The target is THO complex subunit 1-like isoform X1 from the coral Montipora capricornis, possibly a single domain of the full protein. The binder is a 115-residue nanobody, numbered sequentially along its chain rather than by an antibody scheme.

Target sequence: MDLAQKTRKNEEQEMDKSSEAEALDQSFSYKSGTPSRDDVLLIAHELGTKWKMLGRVLDVSEPVLEQIEKDNDELSERCYKVLIRWQERFASEATYQRLAQALQHPPVDRAALAVKYCEKKTG

Starting nanobody: QVQLQESGGGLVQAGGSLRLSCAVSGITISKYNMYWYRQAPGKQRELVAIIDRKGKTAYADSAKGRFTISRDNTKNTVYLQMDNLKPEDTAVYYCNARRKSLDYWGQGTQVTVSS

Here is the predicted structure of the unmutated complex.
Amino acid sequence: MDLAQKTRKNEEQEMDKSSEAEALDQSFSYKSGTPSRDDVLLIAHELGTKWKMLGRVLDVSEPVLEQIEKDNDELSERCYKVLIRWQERFASEATYQRLAQALQHPPVDRAALAVKYCEKKTG
Amino acid sequence: QVQLQESGGGLVQAGGSLRLSCAVSGITISKYNMYWYRQAPGKQRELVAIIDRKGKTAYADSAKGRFTISRDNTKNTVYLQMDNLKPEDTAVYYCNARRKSLDYWGQGTQVTVSS
Repeated sequence: MDLAQKTRKNEEQEMDKSSEAEALDQSFSYKSGTPSRDDVLLIAHELGTKWKMLGRVLDVSEPVLEQIEKDNDELSERCYKVLIRWQERFASEATYQRLAQALQHPPVDRAALAVKYCEKKTG
Repeated sequence: QVQLQESGGGLVQAGGSLRLSCAVSGITISKYNMYWYRQAPGKQRELVAIIDRKGKTAYADSAKGRFTISRDNTKNTVYLQMDNLKPEDTAVYYCNARRKSLDYWGQGTQVTVSS
């Protein structure tokens, strides 16, 4: 629970005075590292019309987004190229956490995909 | 009239294998991205595997290493080979074909994996 982890971090903070457990707890719910090839393809085939807004939120430049749109007719290809260009630009910083935050951004409105593909599964 | 007809489901023991087929009529699957989805009772439908029209495949984490999607364009049929089945794989499995705005679904086939 976020509150339980907050309490544990605050108890550690009493020894070293840290209160960042709540933010770290949210980051611990996401898969580590950068999205796998399979997850990128699965997301790309379910993202739909919000590919361009997702690209903006992920800091893919407008000229790149317009070129992707011009070069690709299929939504799944547009989505795929946005994610690939994001990963190429940001390398190790292109994390599951960053992607999940972007998918949950209100204009993108794809929180279900963040749950499906970016969150750790306990089974 | 477009029809996607799944078959090959049934009851199987854990650790066993099944091969699902999706026989398609009314469209030529070579022009389509093809998908297998599944839905267990009380859960949201989830994407299991993709094979795009260029033959590129991808698998959900729950399926990797155990399931293989394939297509035979001469038979207009898509397959899902499922090995090392687990009770968690119990679901109705659906075939889906997509191209641009076109989106066709089959009726589903039940897979039940007993422990």

The site is largely helical. It includes the target's Leu41, Leu42 and His45, the acidic Asp38, Asp39 and Glu46, and a further acidic patch formed by Asp73, Glu74 and Glu77. All structures here are computed, and each change in binding reflects how a prediction rates the variant's interface, not a measurement.

Round 1 tries I50L/K56I/A58S in CDR2, and binding after these substitutions is predicted to be far weaker. In the parent, Ile50 packs against the target's Leu42 and His45, Lys56 against Leu41, and Ala58 against Asp38 and Leu41. The variant has no reliable pose. Reshaping this largely nonpolar contact may spoil its fit, but no single substitution can be blamed.

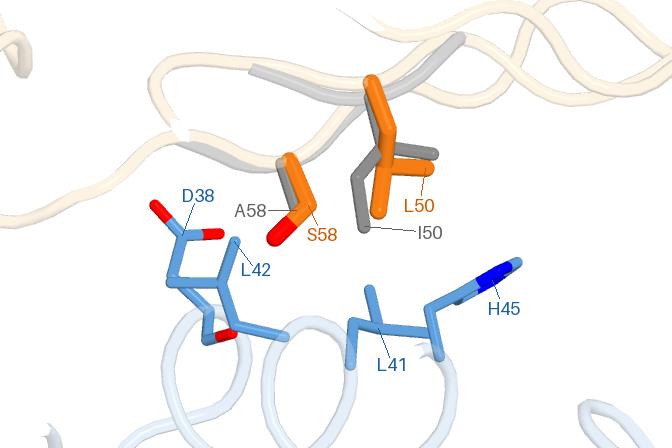
A58S and I50L laid onto the parent's pose by target Asp38, Leu41, Leu42 and His45, with old side chains gray, new ones orange and target residues blue. The close-ups each come from a single predicted structure, whose polar contacts are dashed; the text counts only contacts that most of the models share.

If Y35F/Y59F/K100R is engineered into the binder in round 2, the target is expected to find it a much looser partner. Tyr35 in CDR1 both packs on the target's His45 and hydrogen-bonds to it, whereas Tyr59 only grazes Asp38 and Leu42, and Lys100 only grazes Glu74. The variant cannot be placed with confidence. The missing Tyr35 hydroxyl is a plausible cause, though it is not isolated here.

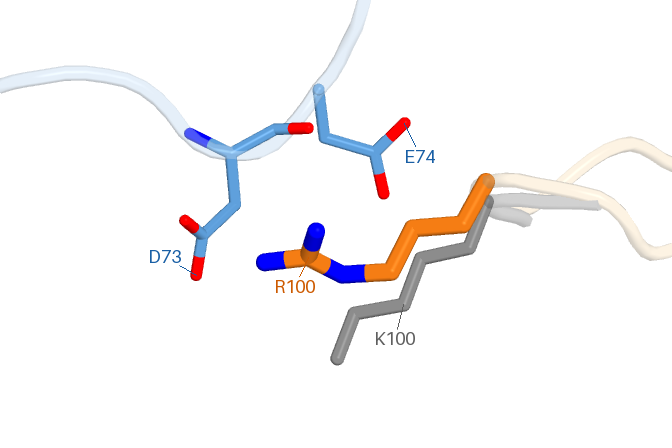
K100R laid onto the parent's pose near target Asp73 and Glu74.

The status of Y35S in round 3 is predicted affinity far below the parent's. Serine keeps a hydroxyl, but no dependable complex emerges. It is probably too short to reach the target's His45, and it has no ring to lay against the imidazole.

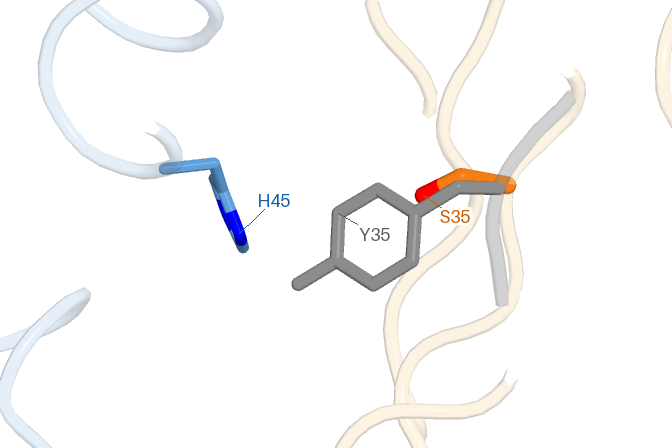
Y35S laid onto the parent's pose beside target His45.

In round 4, Y35Q/I50L/A58V greatly weakens modelled binding. These substitutions alter the binder's contacts with His45, Leu42, Leu41 and Asp38 together, and the pose becomes uncertain. Leucine moves the branch point of Ile50 and valine adds bulk at Ala58, so even these mild changes may contribute alongside the lost tyrosine.

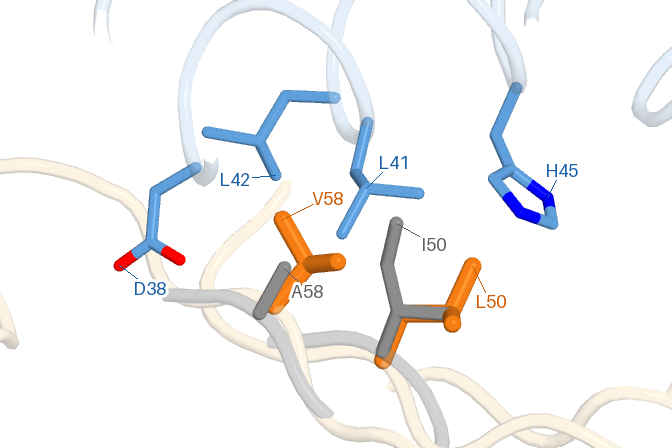
A58V and I50L laid onto the parent's pose by target Asp38, Leu41, Leu42 and His45.

Incorporating K54L in round 5 is predicted to boost affinity. Neither lysine nor leucine at this CDR2 position holds a steady contact with the target, so the contacts do not explain the gain. An effect on the loop's shape is possible. This variant becomes the parent.

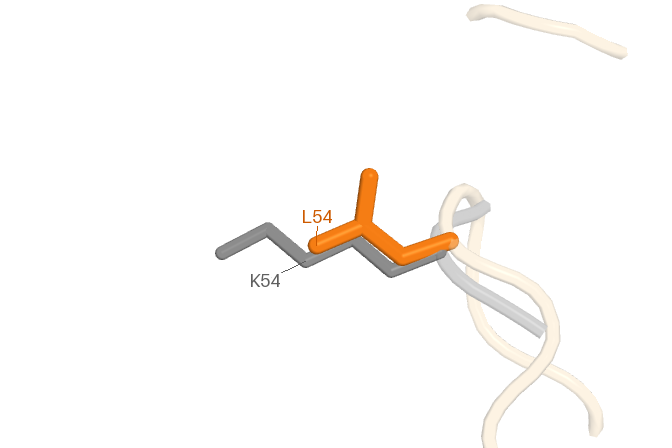
K54L, with no target residue close enough to be drawn.

The Y35W variant of round 6 is likely to bind much less avidly than the parent. Tryptophan still packs on the target's His45 but loses the hydrogen bond. Binder Leu47 leaves Glu46, and the Lys100 backbone loses a hydrogen bond to Glu74 that the parent makes. Lys56 gains packing on the target's Tyr80, but binder Asp52 comes near the like-charged Glu77. The larger ring seems to shift the whole interface.

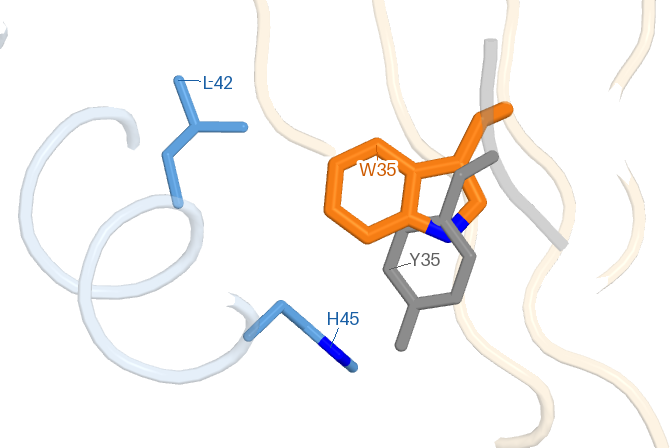
Y35W beside target Leu42 and His45.

Binding after K31T, in round 7, is computed to be far weaker. This CDR1 position of the binder has no steady target contact with either side chain. The only contact change is a new salt bridge from binder Arg53 to the target's Glu77, which leaves the drop unexplained.

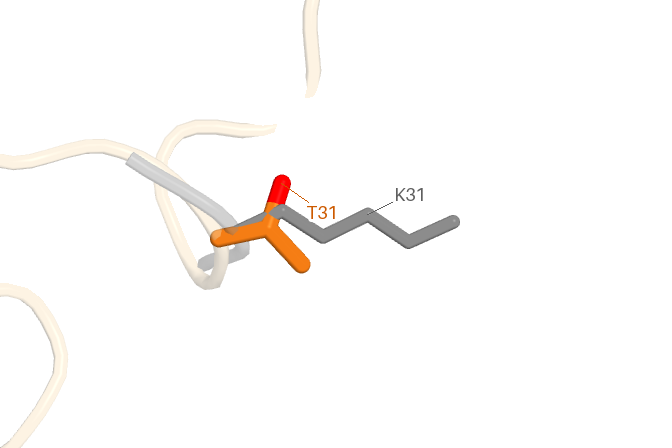
K31T, with no target residue near enough to be drawn.

With Y59L engineered in for round 8, the target is expected to find the nanobody a tighter partner. Leucine, like tyrosine, only brushes the target's Asp38 and Leu42. Elsewhere, Ile50 gains packing on Leu41, Lys56 packs on Tyr80, and Arg53 forms a salt bridge with Glu77. The benefit appears indirect, perhaps from CDR2 settling more closely against the target. Y59L joins K54L in the parent.

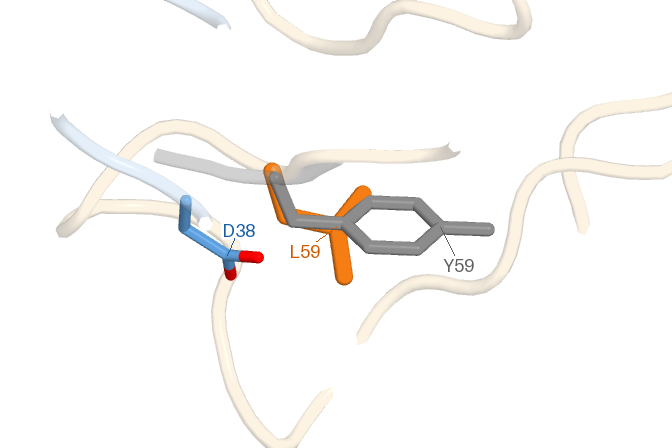
Y59L beside target Asp38.

For R98S in round 9, predicted affinity stays about level with the parent's. Arg98 in CDR3 hydrogen-bonds to the target's His45 backbone in the starting design, but by now makes only slight contact. Serine makes no steady contact, while the neighboring Arg99 gains packing and a salt bridge with Glu74. Arg98 therefore looks dispensable in this parent, although the substitution is not carried forward.

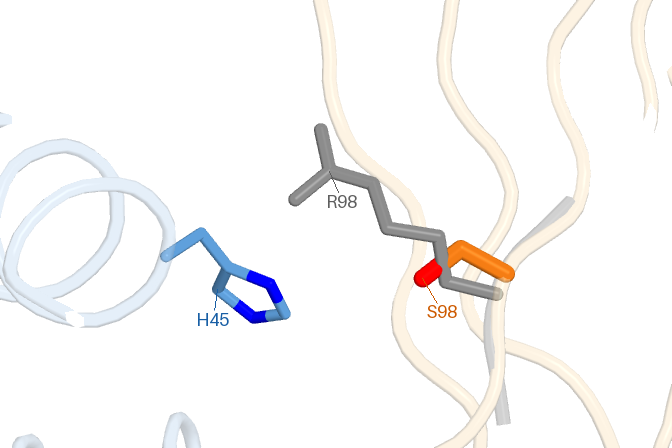
R98S near target His45.

In round 10, N33E sharply weakens predicted binding. Asn33 in CDR1 packs on the target's His45, and with glutamate there the complex has no trustworthy pose. A longer, negatively charged side chain probably sits poorly so near the target's acidic patch.

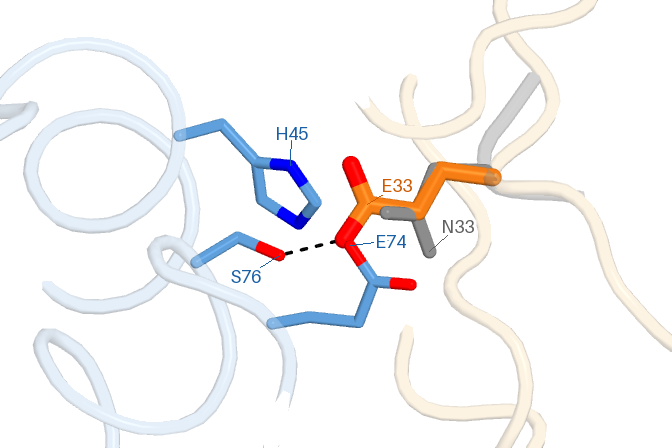
N33E with target His45, Glu74 and Ser76.

Incorporating Y35D/R53T/T57A in round 11 is expected to reduce affinity severely. It removes the tyrosine that holds His45 and the arginine that pairs with Glu77, and trims Thr57, which lightly touches Asp38 and Leu41. No clear binding mode remains. The binder also becomes more negative opposite an acidic surface, but these effects cannot be separated.

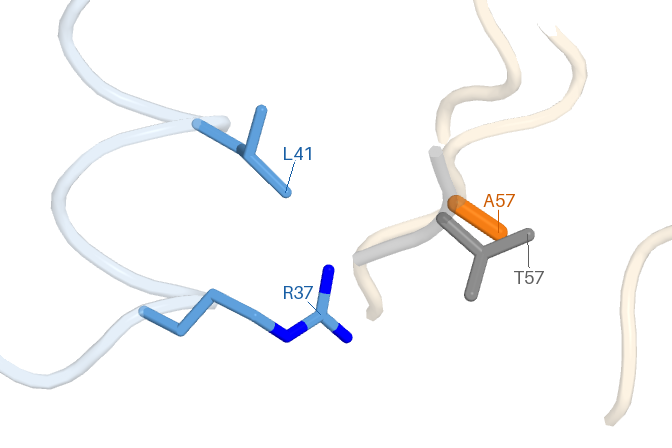
T57A near target Arg37 and Leu41.

The D52N/R99G/K100Y variant of round 12 is likely to bind far less avidly than the parent. Asp52 and Arg99 make only glancing contacts, but Lys100 now packs on the target's Asp73, forms a salt bridge with it, and hydrogen-bonds through its backbone to Glu74. The variant's placement is uncertain. Stripping positive charge from CDR3 is a reasonable suspect, and glycine may also loosen the loop.

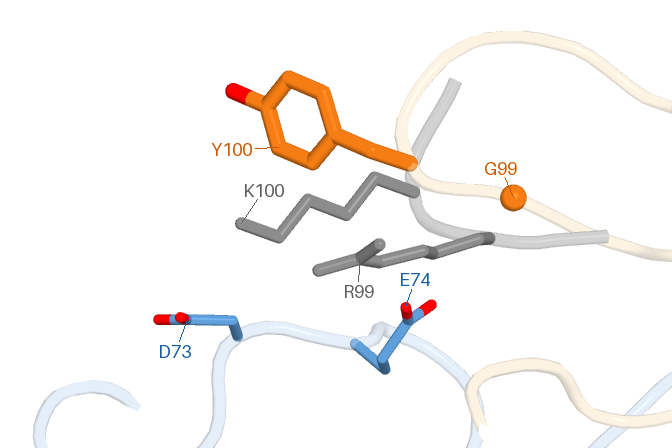
K100Y and R99G laid onto the parent's pose by target Asp73 and Glu74.

Binding after D52R/R53H/L54R, in round 13, is predicted to be much weaker. In the parent, Asp52 skims the target's Leu41 and His45, Arg53 pairs with Glu77, and Leu54 lies at the edge of that glutamate. The variant finds no convincing pose despite its added positive charge. This suggests that the position of a charge matters more than the total, since the shorter, mostly neutral histidine is a poor stand-in for Arg53.

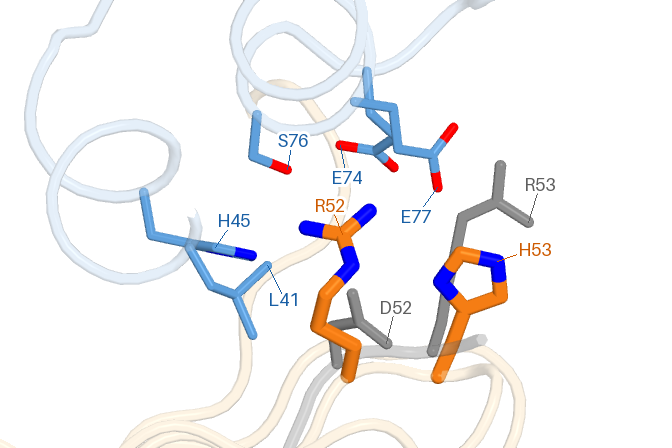
D52R and R53H laid onto the parent's pose by target Leu41, His45, Glu74, Ser76 and Glu77.

If K31T/T57I/L59F is built into the binder in round 14, the target is expected to find it a tighter partner. Binder Thr31 makes no steady contact, and Ile57 grazes Asp38 and Leu41 as threonine did. Phe59 gains a backbone hydrogen bond to Asp38. Elsewhere, Asp52 packs on His45, and Arg53 adds a salt bridge to Asp73 and packing on Glu74. CDR2 seems better seated, though no one substitution can take the credit. K31T alone was strongly unfavorable in an earlier parent, so either its effect depends on context or the others outweigh it. All three pass into the parent.

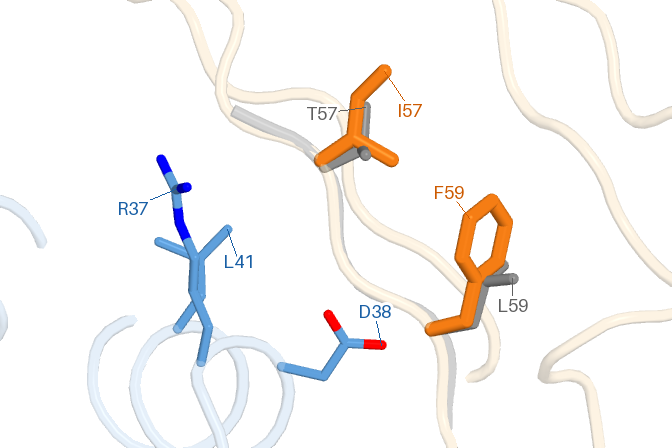
L59F and T57I near target Arg37, Asp38 and Leu41.

The status of Y35R/I50K/K100L in round 15 is computed affinity greatly diminished from the parent's. Charged side chains replace Tyr35 and Ile50, which cover the target's His45, Leu41 and Leu42, while leucine cannot keep the Lys100 salt bridge to Asp73. The pose is unresolved. Putting charge on the nonpolar patch while taking it from the acidic one is probably a mismatch on both sides.

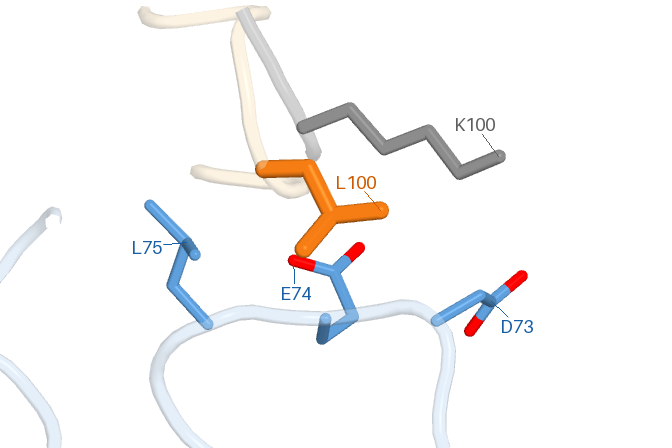
K100L laid onto the parent's pose by target Asp73, Glu74 and Leu75.

In round 16, Y35Q alone strongly weakens modelled binding. Glutamine keeps both the hydrogen bond and the packing with the target's His45, and binder Asn33 gains a hydrogen bond to Ser76. However, Asp52 loses its packing on His45, Arg53 its packing on Glu74, and Arg99 its salt bridge to Glu74. A hydrogen bond at position 35 is apparently not enough, and the rigid tyrosine ring may also help position the surrounding loops.

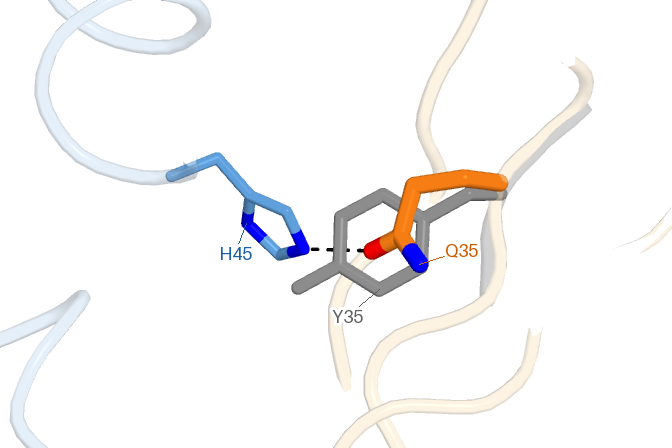
Y35Q beside target His45.

Incorporating I50Y in round 17 is predicted to reduce affinity steeply. Ile50 sits against the target's Leu41, Leu42 and His45, and tyrosine there yields no reliable complex. Its long ring and polar tip probably do not fit a space that suits a compact aliphatic side chain.

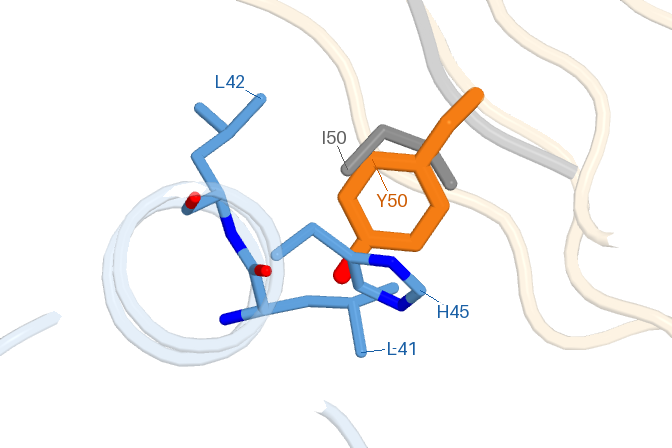
I50Y laid onto the parent's pose by target Leu41, Leu42 and His45.

The best design overall comes from round 14 and differs from the start by K31T/K54L/T57I/Y59F. It has a confidently modelled interface and is predicted to bind far better than the starting nanobody.

Final nanobody: QVQLQESGGGLVQAGGSLRLSCAVSGITISTYNMYWYRQAPGKQRELVAIIDRLGKIAFADSAKGRFTISRDNTKNTVYLQMDNLKPEDTAVYYCNARRKSLDYWGQGTQVTVSS

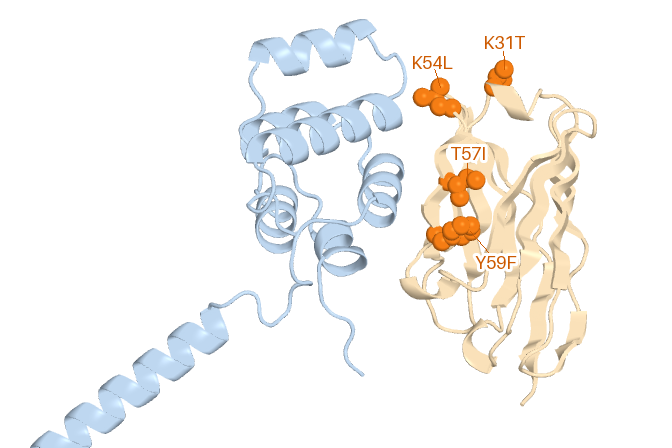
The whole final complex, with the target pale blue, the binder pale orange and the side chains that differ from the start as orange spheres.

The predictions favor a binder built around the target's His45 and its neighboring leucines. Position 35 is best left as tyrosine, which supplies both a ring and a hydrogen bond. Ile50, Leu47 and Ala58 provide aliphatic cover for the leucines, Lys56 packs on Leu41 and Tyr80, and Asn33 and Asp52 rest against His45. Around this core, the models favor long basic side chains facing the target's acids: Arg53, Arg99 and Lys100 at the Asp73, Glu74 and Glu77 patch, and framework Lys64 at Asp38. Framework Asp61 pairs with the target's Lys31, though it lies near the like-charged Asp39.

The predicted gains come from the margins of the interface, with leucine at binder position 54, leucine at 59, and then phenylalanine at 59 together with Ile57 and Thr31. The predictions argue against replacing Tyr35, putting a bulky ring at 50, placing glutamate at 33, or introducing K31T by itself. Less certainly, because those substitutions come only in groups, they also disfavor charge at 50 and the loss of the basic residues at 53, 99 and 100.